The target is an RNA polymerase ECF-type sigma factor from Bacteroidota: MTKQDFKLNVFSLSERLFPMVARLLGNNANAEDAIQEIMIKLWNKRSQLEQHPNINGLVILTARNYCLDILRKKTRVLEDSTNELRVLKNTKQNSDLEWKELNNIILKILKNIPEQQKEVFLMRDVDGYEFSEIAAAMEIKIEHVRVLLSRARKQIGIALEKNYDYERGTY

The starting design is a 68-residue minibinder: MSPKKLIRAIRKANGNGTITEPRAASLLGKILRKKDAPRDRSSSYSSEDSPERFEERLEKFLDEEFDR

Modelled complex:
């Protein structure tokens, strides 16, 4: 795989990786550093990538595994789960308070959703990955992705109604 | 429109049966994705001293590494 082939087929995915990596690591600067390291890793194994029938899936799998390794080495699972849905802005914004309130609602909605179902929902409906990409990244069959997504969407919709705050001025 | 208003509308439509639970979840995902859009490759970084997107800066860095 030439330098140009790598840029076109692998490096071009860095934009798509950023939301997932930032969410997993909880910090934009850490996500930029991680994507840089991920791209170096992928460049070093570019011969294997060139032979692979699903380059996108392998890239996303590599990026996800890199992030999970960082989290595993550093600490146990984060205590408040805020990092799962964290969105960082690079400048001060008046929407920080609104985003914090949204994040709290979203965390309550996701609190009781099984981890695999939650992850498939985030990758599909928030990150926009295709089913084949999710299947590769999570190392499960596409059928299983569809089942998990269907279950997740049902439970999240139910939880959205249950975690609806009634006392805040609705009465 | 604010994200709080959008989520409130989704909750109301879900609760009164106008949309299904899976549809409500999908719409929630779209709101969350839209929140991430300002972090997209061009807008977040172009307002600073860097007209180049994060991906373009990363490409330059990797070009230097790849020439080795």
């Amino acid at each position: 795989m030439t330098k140009q082939d790598f840029k076109l087929n692998v490096f071009s995915l860095s934009e798509r990786l950023f939301p997932m990596v930032a969410r997993l690591l909880g910090n934009n600067a850490n996500a930029e550093d991680a994507i840089q390291e991920i791209m170096i890793k992928l460049w070093n194994k570019r011969s294997q990538l060139e032979q692979h029938p699903n380059i996108n899936g392998l890239v996303i799998l590599t990026a996800r595994n890199y992030c999970l390794d960082i989290l595993r080495k550093k600490t146990r699972v984060l205590e408040d789960s805020t990092n799962e849905l964290r969105v960082l802005k690079n400048t001060k914004q008046n929407s920080d308070l609104e985003w914090k309130e949204l994040n709290n609602i979203i965390l309550k909605i996701l609190k009781n959703i099984p981890e695999q179902q939650k992850e498939v929902f985030l990758m599909r409906d928030v990150d926009g990955y295709e089913f084949s990409e999710i299947a590769a990244a999570m190392e499960i069959k596409i059928e299983h992705v569809r089942v998990l997504l269907s279950r997740a969407r049902k439970q999240i919709g139910i939880a959205l109604e249950k975690n609806y705050d009634y006392e805040r001025g609705t009465y | 429109m604010s994200p709080k208003k959008l989520i409130r509308a989704i909750r109301k439509a879900n609760g009164n049966g106008t949309i299904t639970e899976p549809r409500a979840a999908s719409l929630l995902g779209k709101i969350l994705r839209k929140k991430d859009a300002p972090r997209d490759r061009s807008s977040s970084y172009s307002s600073e001293d860097s007209p180049e997107r994060f991906e373009e800066r990363l490409e330059k860095f990797l070009d230097e590494e790849f020439d080795r």

Binder helices 1 and 2 cover a site including target Leu102, Val126 and Arg153 through Tyr164, while helix 3 lies against target Phe11 and Ile40. All structures here are computed, and every binding outcome is a prediction rather than a measurement. Residues belong to the binder unless marked as the target's.

## Variant 1

What comes of isoleucine in place of Ser26 and phenylalanine in place of Leu62?

Predicted affinity rises over the starting design, and both are kept. Ile26 rests on target Arg153, which serine only grazes. Phe62 retains target Phe11 and trades target Met39 for Lys3, Phe6 and Lys7. Both may bury more nonpolar surface.

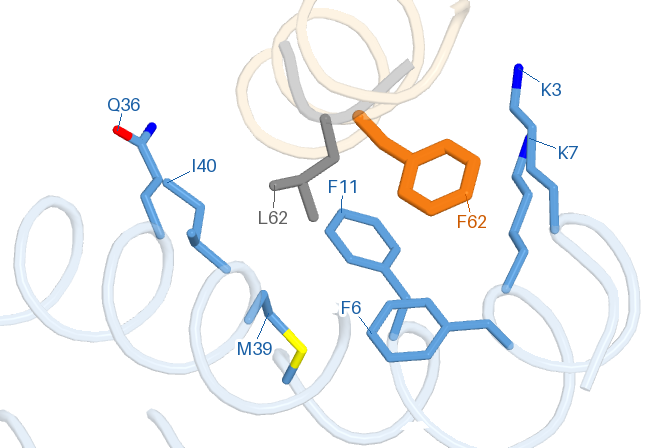
Phenylalanine (orange) in place of Leu62 (gray), with target Phe6 and Phe11 (blue). Dashes in these pictures mark polar contacts in a single prediction; the discussion ignores those that don't recur across predictions.

## Variant 2

What follows methionine in place of Ile7, valine in place of Arg39, glutamate in place of Asp49 and serine in place of Phe61?

Predicted affinity falls far below the best design so far, and no reliable pose emerges. Removing the Phe61 ring from target Phe11, Gln36 and Ile40 may contribute. None is kept.

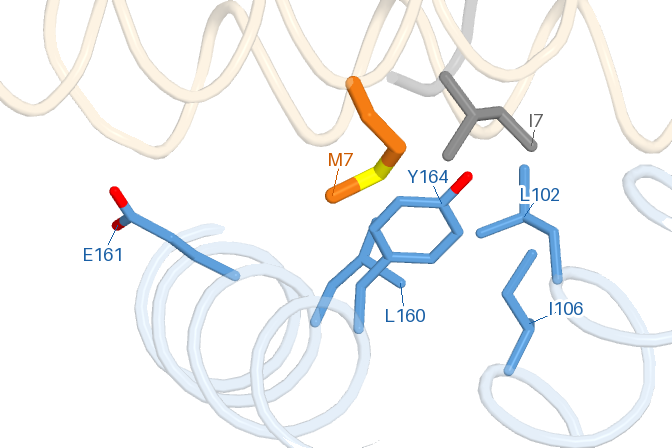
Methionine in place of Ile7, with target Leu102.

## Variant 3

What about phenylalanine in place of Ala25, valine in place of Glu55 and glutamine in place of Asp63?

These are predicted to diminish binding greatly and are dropped. The binder's placement becomes uncertain. Ala25, on helix 2, nestles against target Arg153 and Ile156, perhaps leaving no room for a ring.

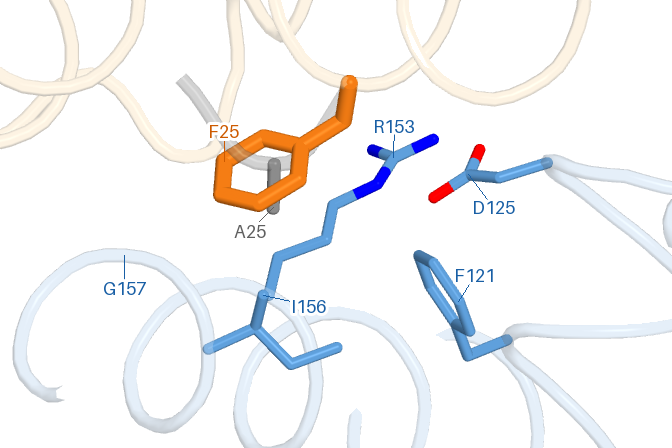
Phenylalanine in place of Ala25, with target Arg153 and Ile156.

## Variant 4

How do lysine in place of Gly15, methionine in place of Ala37, arginine in place of Asp40 and aspartate in place of Arg68 fare?

Predicted affinity increases, and all stay. Lys15 leans on target Glu161, which glycine hardly reaches, and Asp68 gains a hydrogen bond to the backbone of target Lys3. Complementary charges may help both pairings.

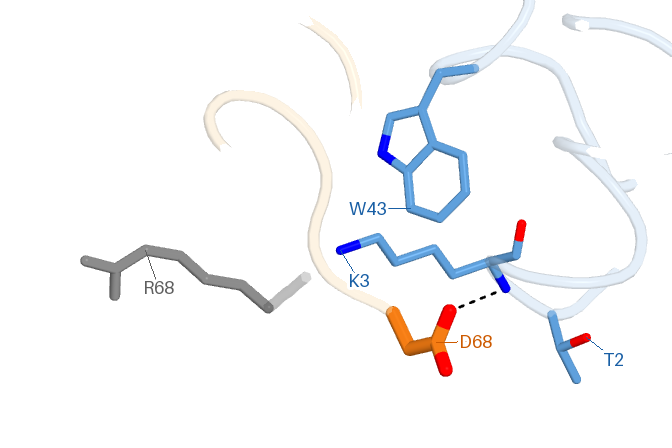
Aspartate in place of Arg68 near target Lys3, with the old binder overlaid on the new pose.

## Variant 5

What happens with threonine in place of Ser2, methionine in place of Arg11 and histidine in place of Glu21?

Predicted affinity is higher, so these carry forward. His21 hydrogen-bonds to target Glu161 and the backbone of target Gly157, plausibly also relieving repulsion between two glutamates. Met11 gives up arginine's hydrogen bond but keeps target Leu160 and Tyr164, adding target Asn163.

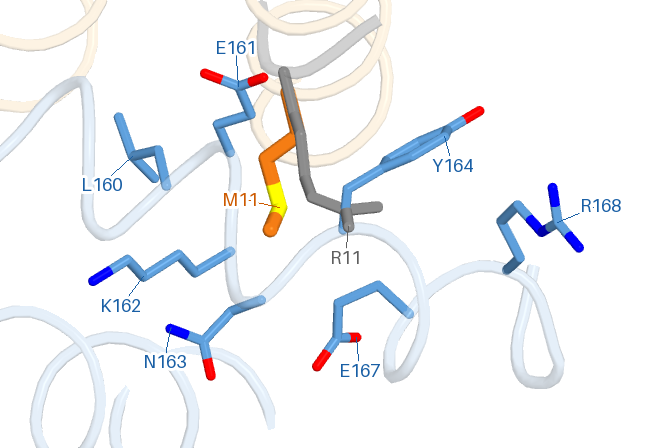
Methionine in place of Arg11, with target Leu160 and Tyr164.

## Variant 6

What do isoleucine in place of Lys35, glutamine in place of Arg39 and tyrosine in place of Phe61 do?

They are predicted to boost binding and are retained. Ile35 stays against target Trp99 without lysine's hydrogen bond to target Asn103, and Tyr61 keeps only target Ile40. These contacts do not explain the gain.

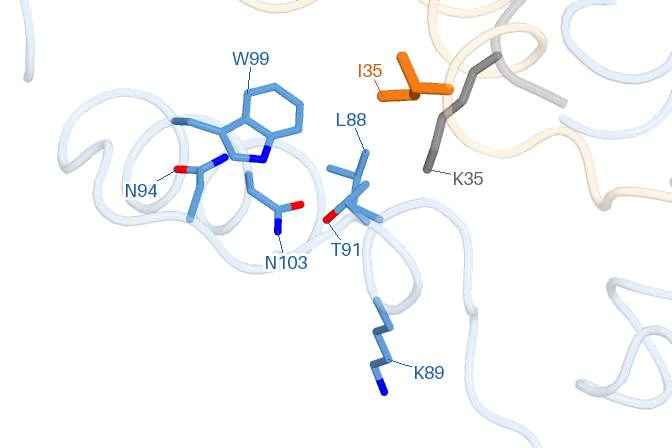
Isoleucine in place of Lys35, with target Trp99 and Asn103.

## Variant 7

What follows lysine in place of Asn14, proline in place of His21, valine in place of Pro22 and methionine in place of Pro38?

Predicted affinity decreases, and the set is dropped. Lys14 swaps a hydrogen bond for a salt bridge with target Glu161, but proline cannot donate histidine's hydrogen bonds, which may cost more.

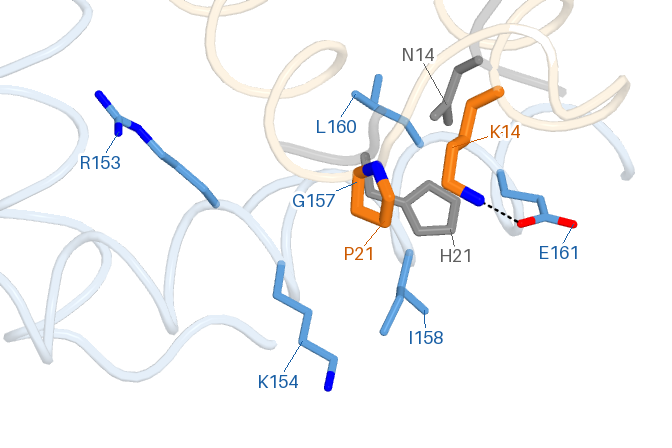
Proline in place of His21 and lysine in place of Asn14, with target Gly157 and Glu161.

## Variant 8

What about phenylalanine in place of Lys4, tryptophan in place of Met11 and leucine in place of Arg40?

Predicted affinity is much lower, so none stays. Salt bridges vanish from position 4 to target Asp96 and from position 40 to target Glu15 and Glu32. Trp11 loses target Leu160, and its bulk may explain why the binder shifts.

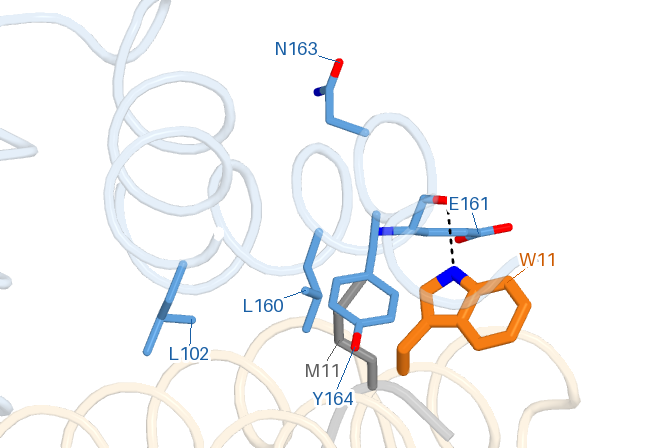
Tryptophan in place of Met11, with target Leu160 and Tyr164.

## Variant 9

How do serine in place of Asn14, tyrosine in place of His21, isoleucine in place of Leu28 and leucine in place of Phe62 fare?

Predicted affinity falls sharply, and all are discarded. Positions 14 and 21 both lose hydrogen bonds to the backbone of target Gly157, though these modest changes hardly explain so large a fall.

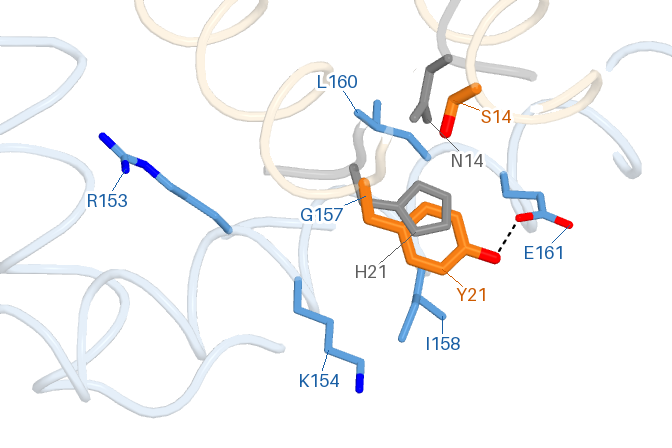
Tyrosine in place of His21 and serine in place of Asn14, with target Gly157.

## Variant 10

What comes of glutamine in place of Ala25, serine in place of Tyr61 and leucine in place of Glu65?

Predicted affinity decreases steeply, with no dependable pose, and none is kept. Glutamine may crowd alanine's spot beside target Ile156, while serine removes the ring that covers target Ile40.

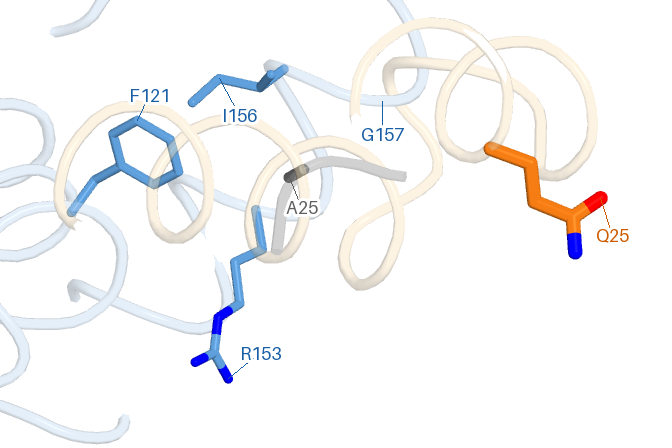
Glutamine in place of Ala25 near target Ile156, overlaid on the earlier pose.

## Variant 11

What happens with isoleucine in place of Lys12, serine in place of Leu32, phenylalanine in place of Tyr61 and leucine in place of Phe66?

The set is predicted to diminish binding severely and is dropped. Leu32 spans target Leu88, Ile106 and Val126, whereas small, polar serine reaches only the last, probably leaving a hydrophobic patch underfilled.

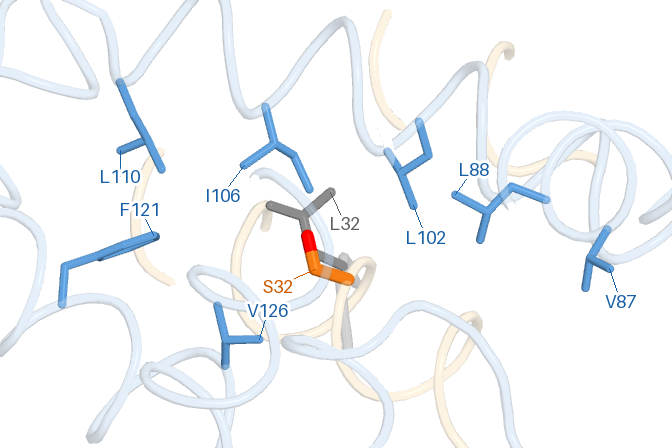
Serine in place of Leu32, with target Leu88, Ile106 and Val126.

## Variant 12

What do histidine in place of Gly29 and tyrosine in place of Pro38 do?

Predicted affinity is far lower, and neither stays. The binder cannot be placed reliably. Gly29 skims target Phe121, Asp125 and Val126, while Pro38 has no lasting contact, so crowding at position 29 seems the likelier cause.

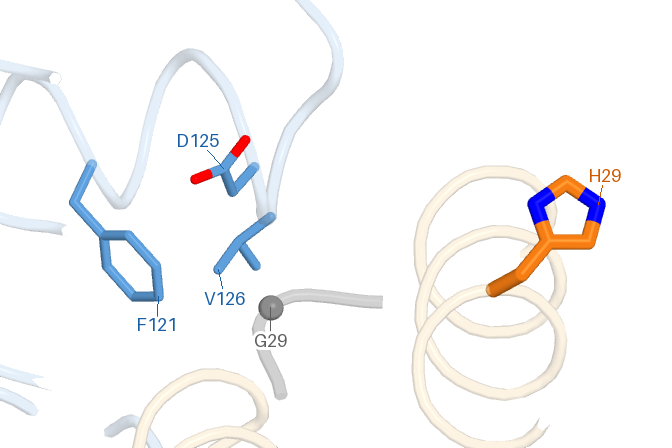
Histidine in place of Gly29 near target Phe121, overlaid on the earlier pose.

## Variant 13

What follows leucine in place of Lys4, valine in place of Asn14, histidine in place of Arg33 and methionine in place of Ser43?

Predicted affinity rises, and all carry forward. Leu4 exchanges lysine's salt bridge for packing against target Glu101 and Leu102. Val14 trades a hydrogen bond for contact with target Leu160 and Glu161. A more nonpolar helix 1 may suit these target leucines.

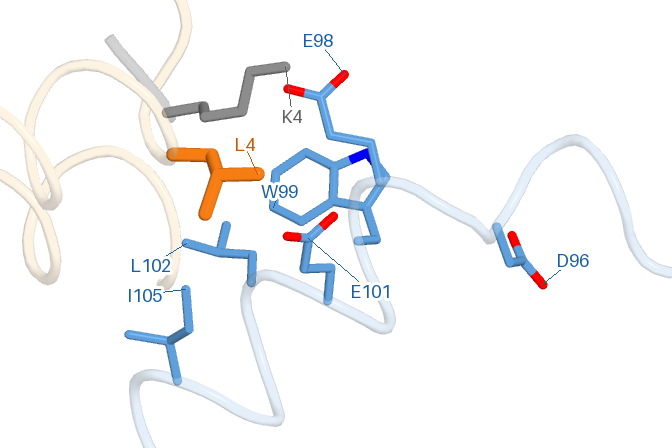
Leucine in place of Lys4, with target Glu101 and Leu102.

## Variant 14

What about serine in place of Leu4, glutamine in place of both Leu28 and Arg40, and lysine in place of Arg57?

Predicted affinity falls far below the best design so far, so none is kept. The binder shifts, Ser4 loses target Glu101 and Leu102, and Gln28 loses target Leu160, suggesting that hydrophobic packing matters here.

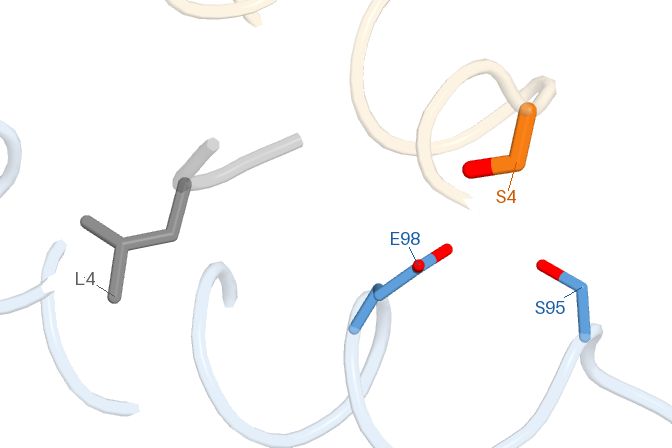
Serine in place of Leu4 near target Glu98, with the old binder overlaid on the new pose.

## Variant 15

How do asparagine in place of His33 and lysine in place of Arg41 fare?

Predicted affinity is essentially unchanged, and neither is adopted. Asn33 preserves histidine's hydrogen bond to the backbone of target Val126, and loop position 41 still lacks a steady partner.

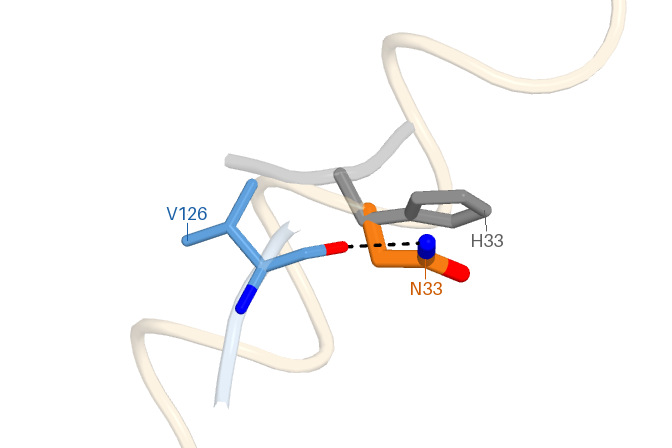
Asparagine in place of His33, with target Val126.

## Variant 16

What comes of tryptophan in place of both His21 and Ala25, with methionine in place of Leu32?

Predicted affinity decreases greatly, leaving no trustworthy pose, and all are dropped. Two bulky rings may push helix 2 off target Arg153 through Glu161, where histidine and alanine fit.

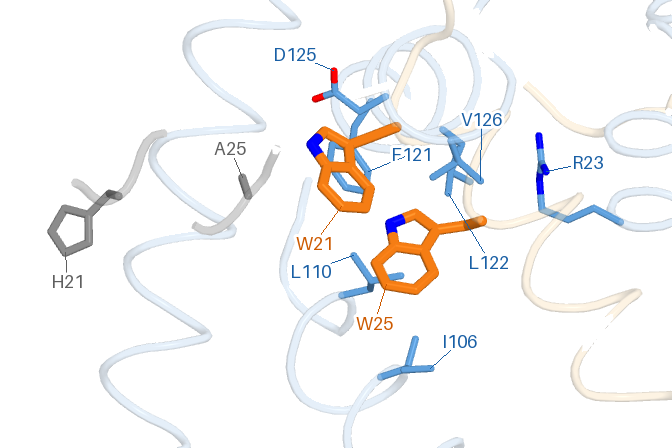
Tryptophan in place of Ala25 and His21, overlaid on the earlier pose, with target Phe121 and Asp125.

## Variant 17

What happens with tyrosine in place of His21, alanine in place of Ser44, tyrosine in place of Phe54 and arginine in place of Glu65?

Predicted affinity holds about level, and none is adopted. Tyr21 keeps histidine's hydrogen bond to target Glu161, suggesting either ring can serve. Position 54 moves from target Phe11 to target Glu32.

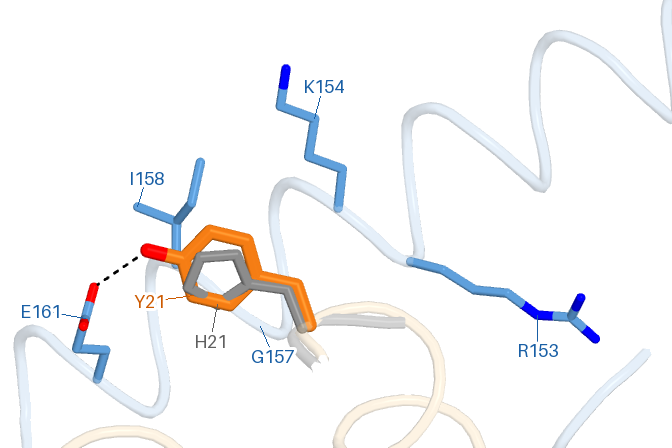
Tyrosine in place of His21, with target Gly157 and Glu161.

## What the target wants

The best design overall is variant 13, with far higher predicted affinity than the start: MTPLKLIRAIMKAVKNGTITHPRAAILLGKILHKIDMPQRRSMSYSSEDSPERFEERLEKYFDEEFDD

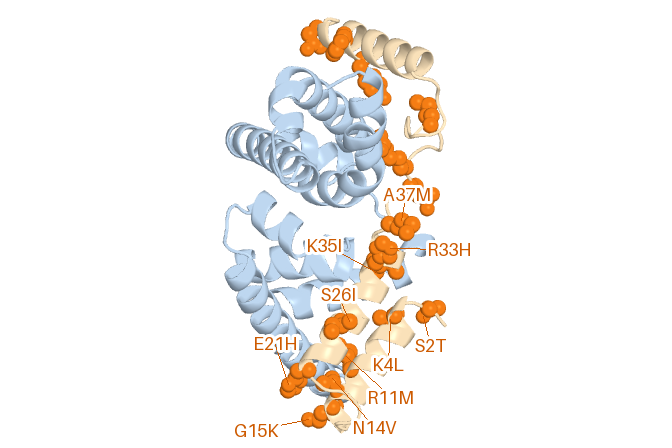
The final complex, with the target pale blue, the binder pale orange and substituted side chains as orange spheres.

Because substitutions come in groups, each position's preference is an inference. Helices 1 and 2 carry most of the modelled interface. The predictions favor nonpolar side chains there: Leu4 against target Leu102, then Met11, Val14 and Leu28 around target Leu160, Leu32 on target Ile106, Phe121 and Val126, and Ile35 on target Trp99.

They also favor a hydrogen-bonding ring at position 21 facing target Glu161, a donor at position 33 for the backbone of target Val126, and Lys15 beside target Glu161 and Asp165. On helix 3, Phe54 meets target Phe11, and an aromatic residue at position 61 seems worth keeping, although it has no steady contact in the final model.

The predictions argue against enlarging Ala25 or Gly29, against glutamate or proline at position 21, and against serine at positions 4, 32 or 61 or glutamine at position 28.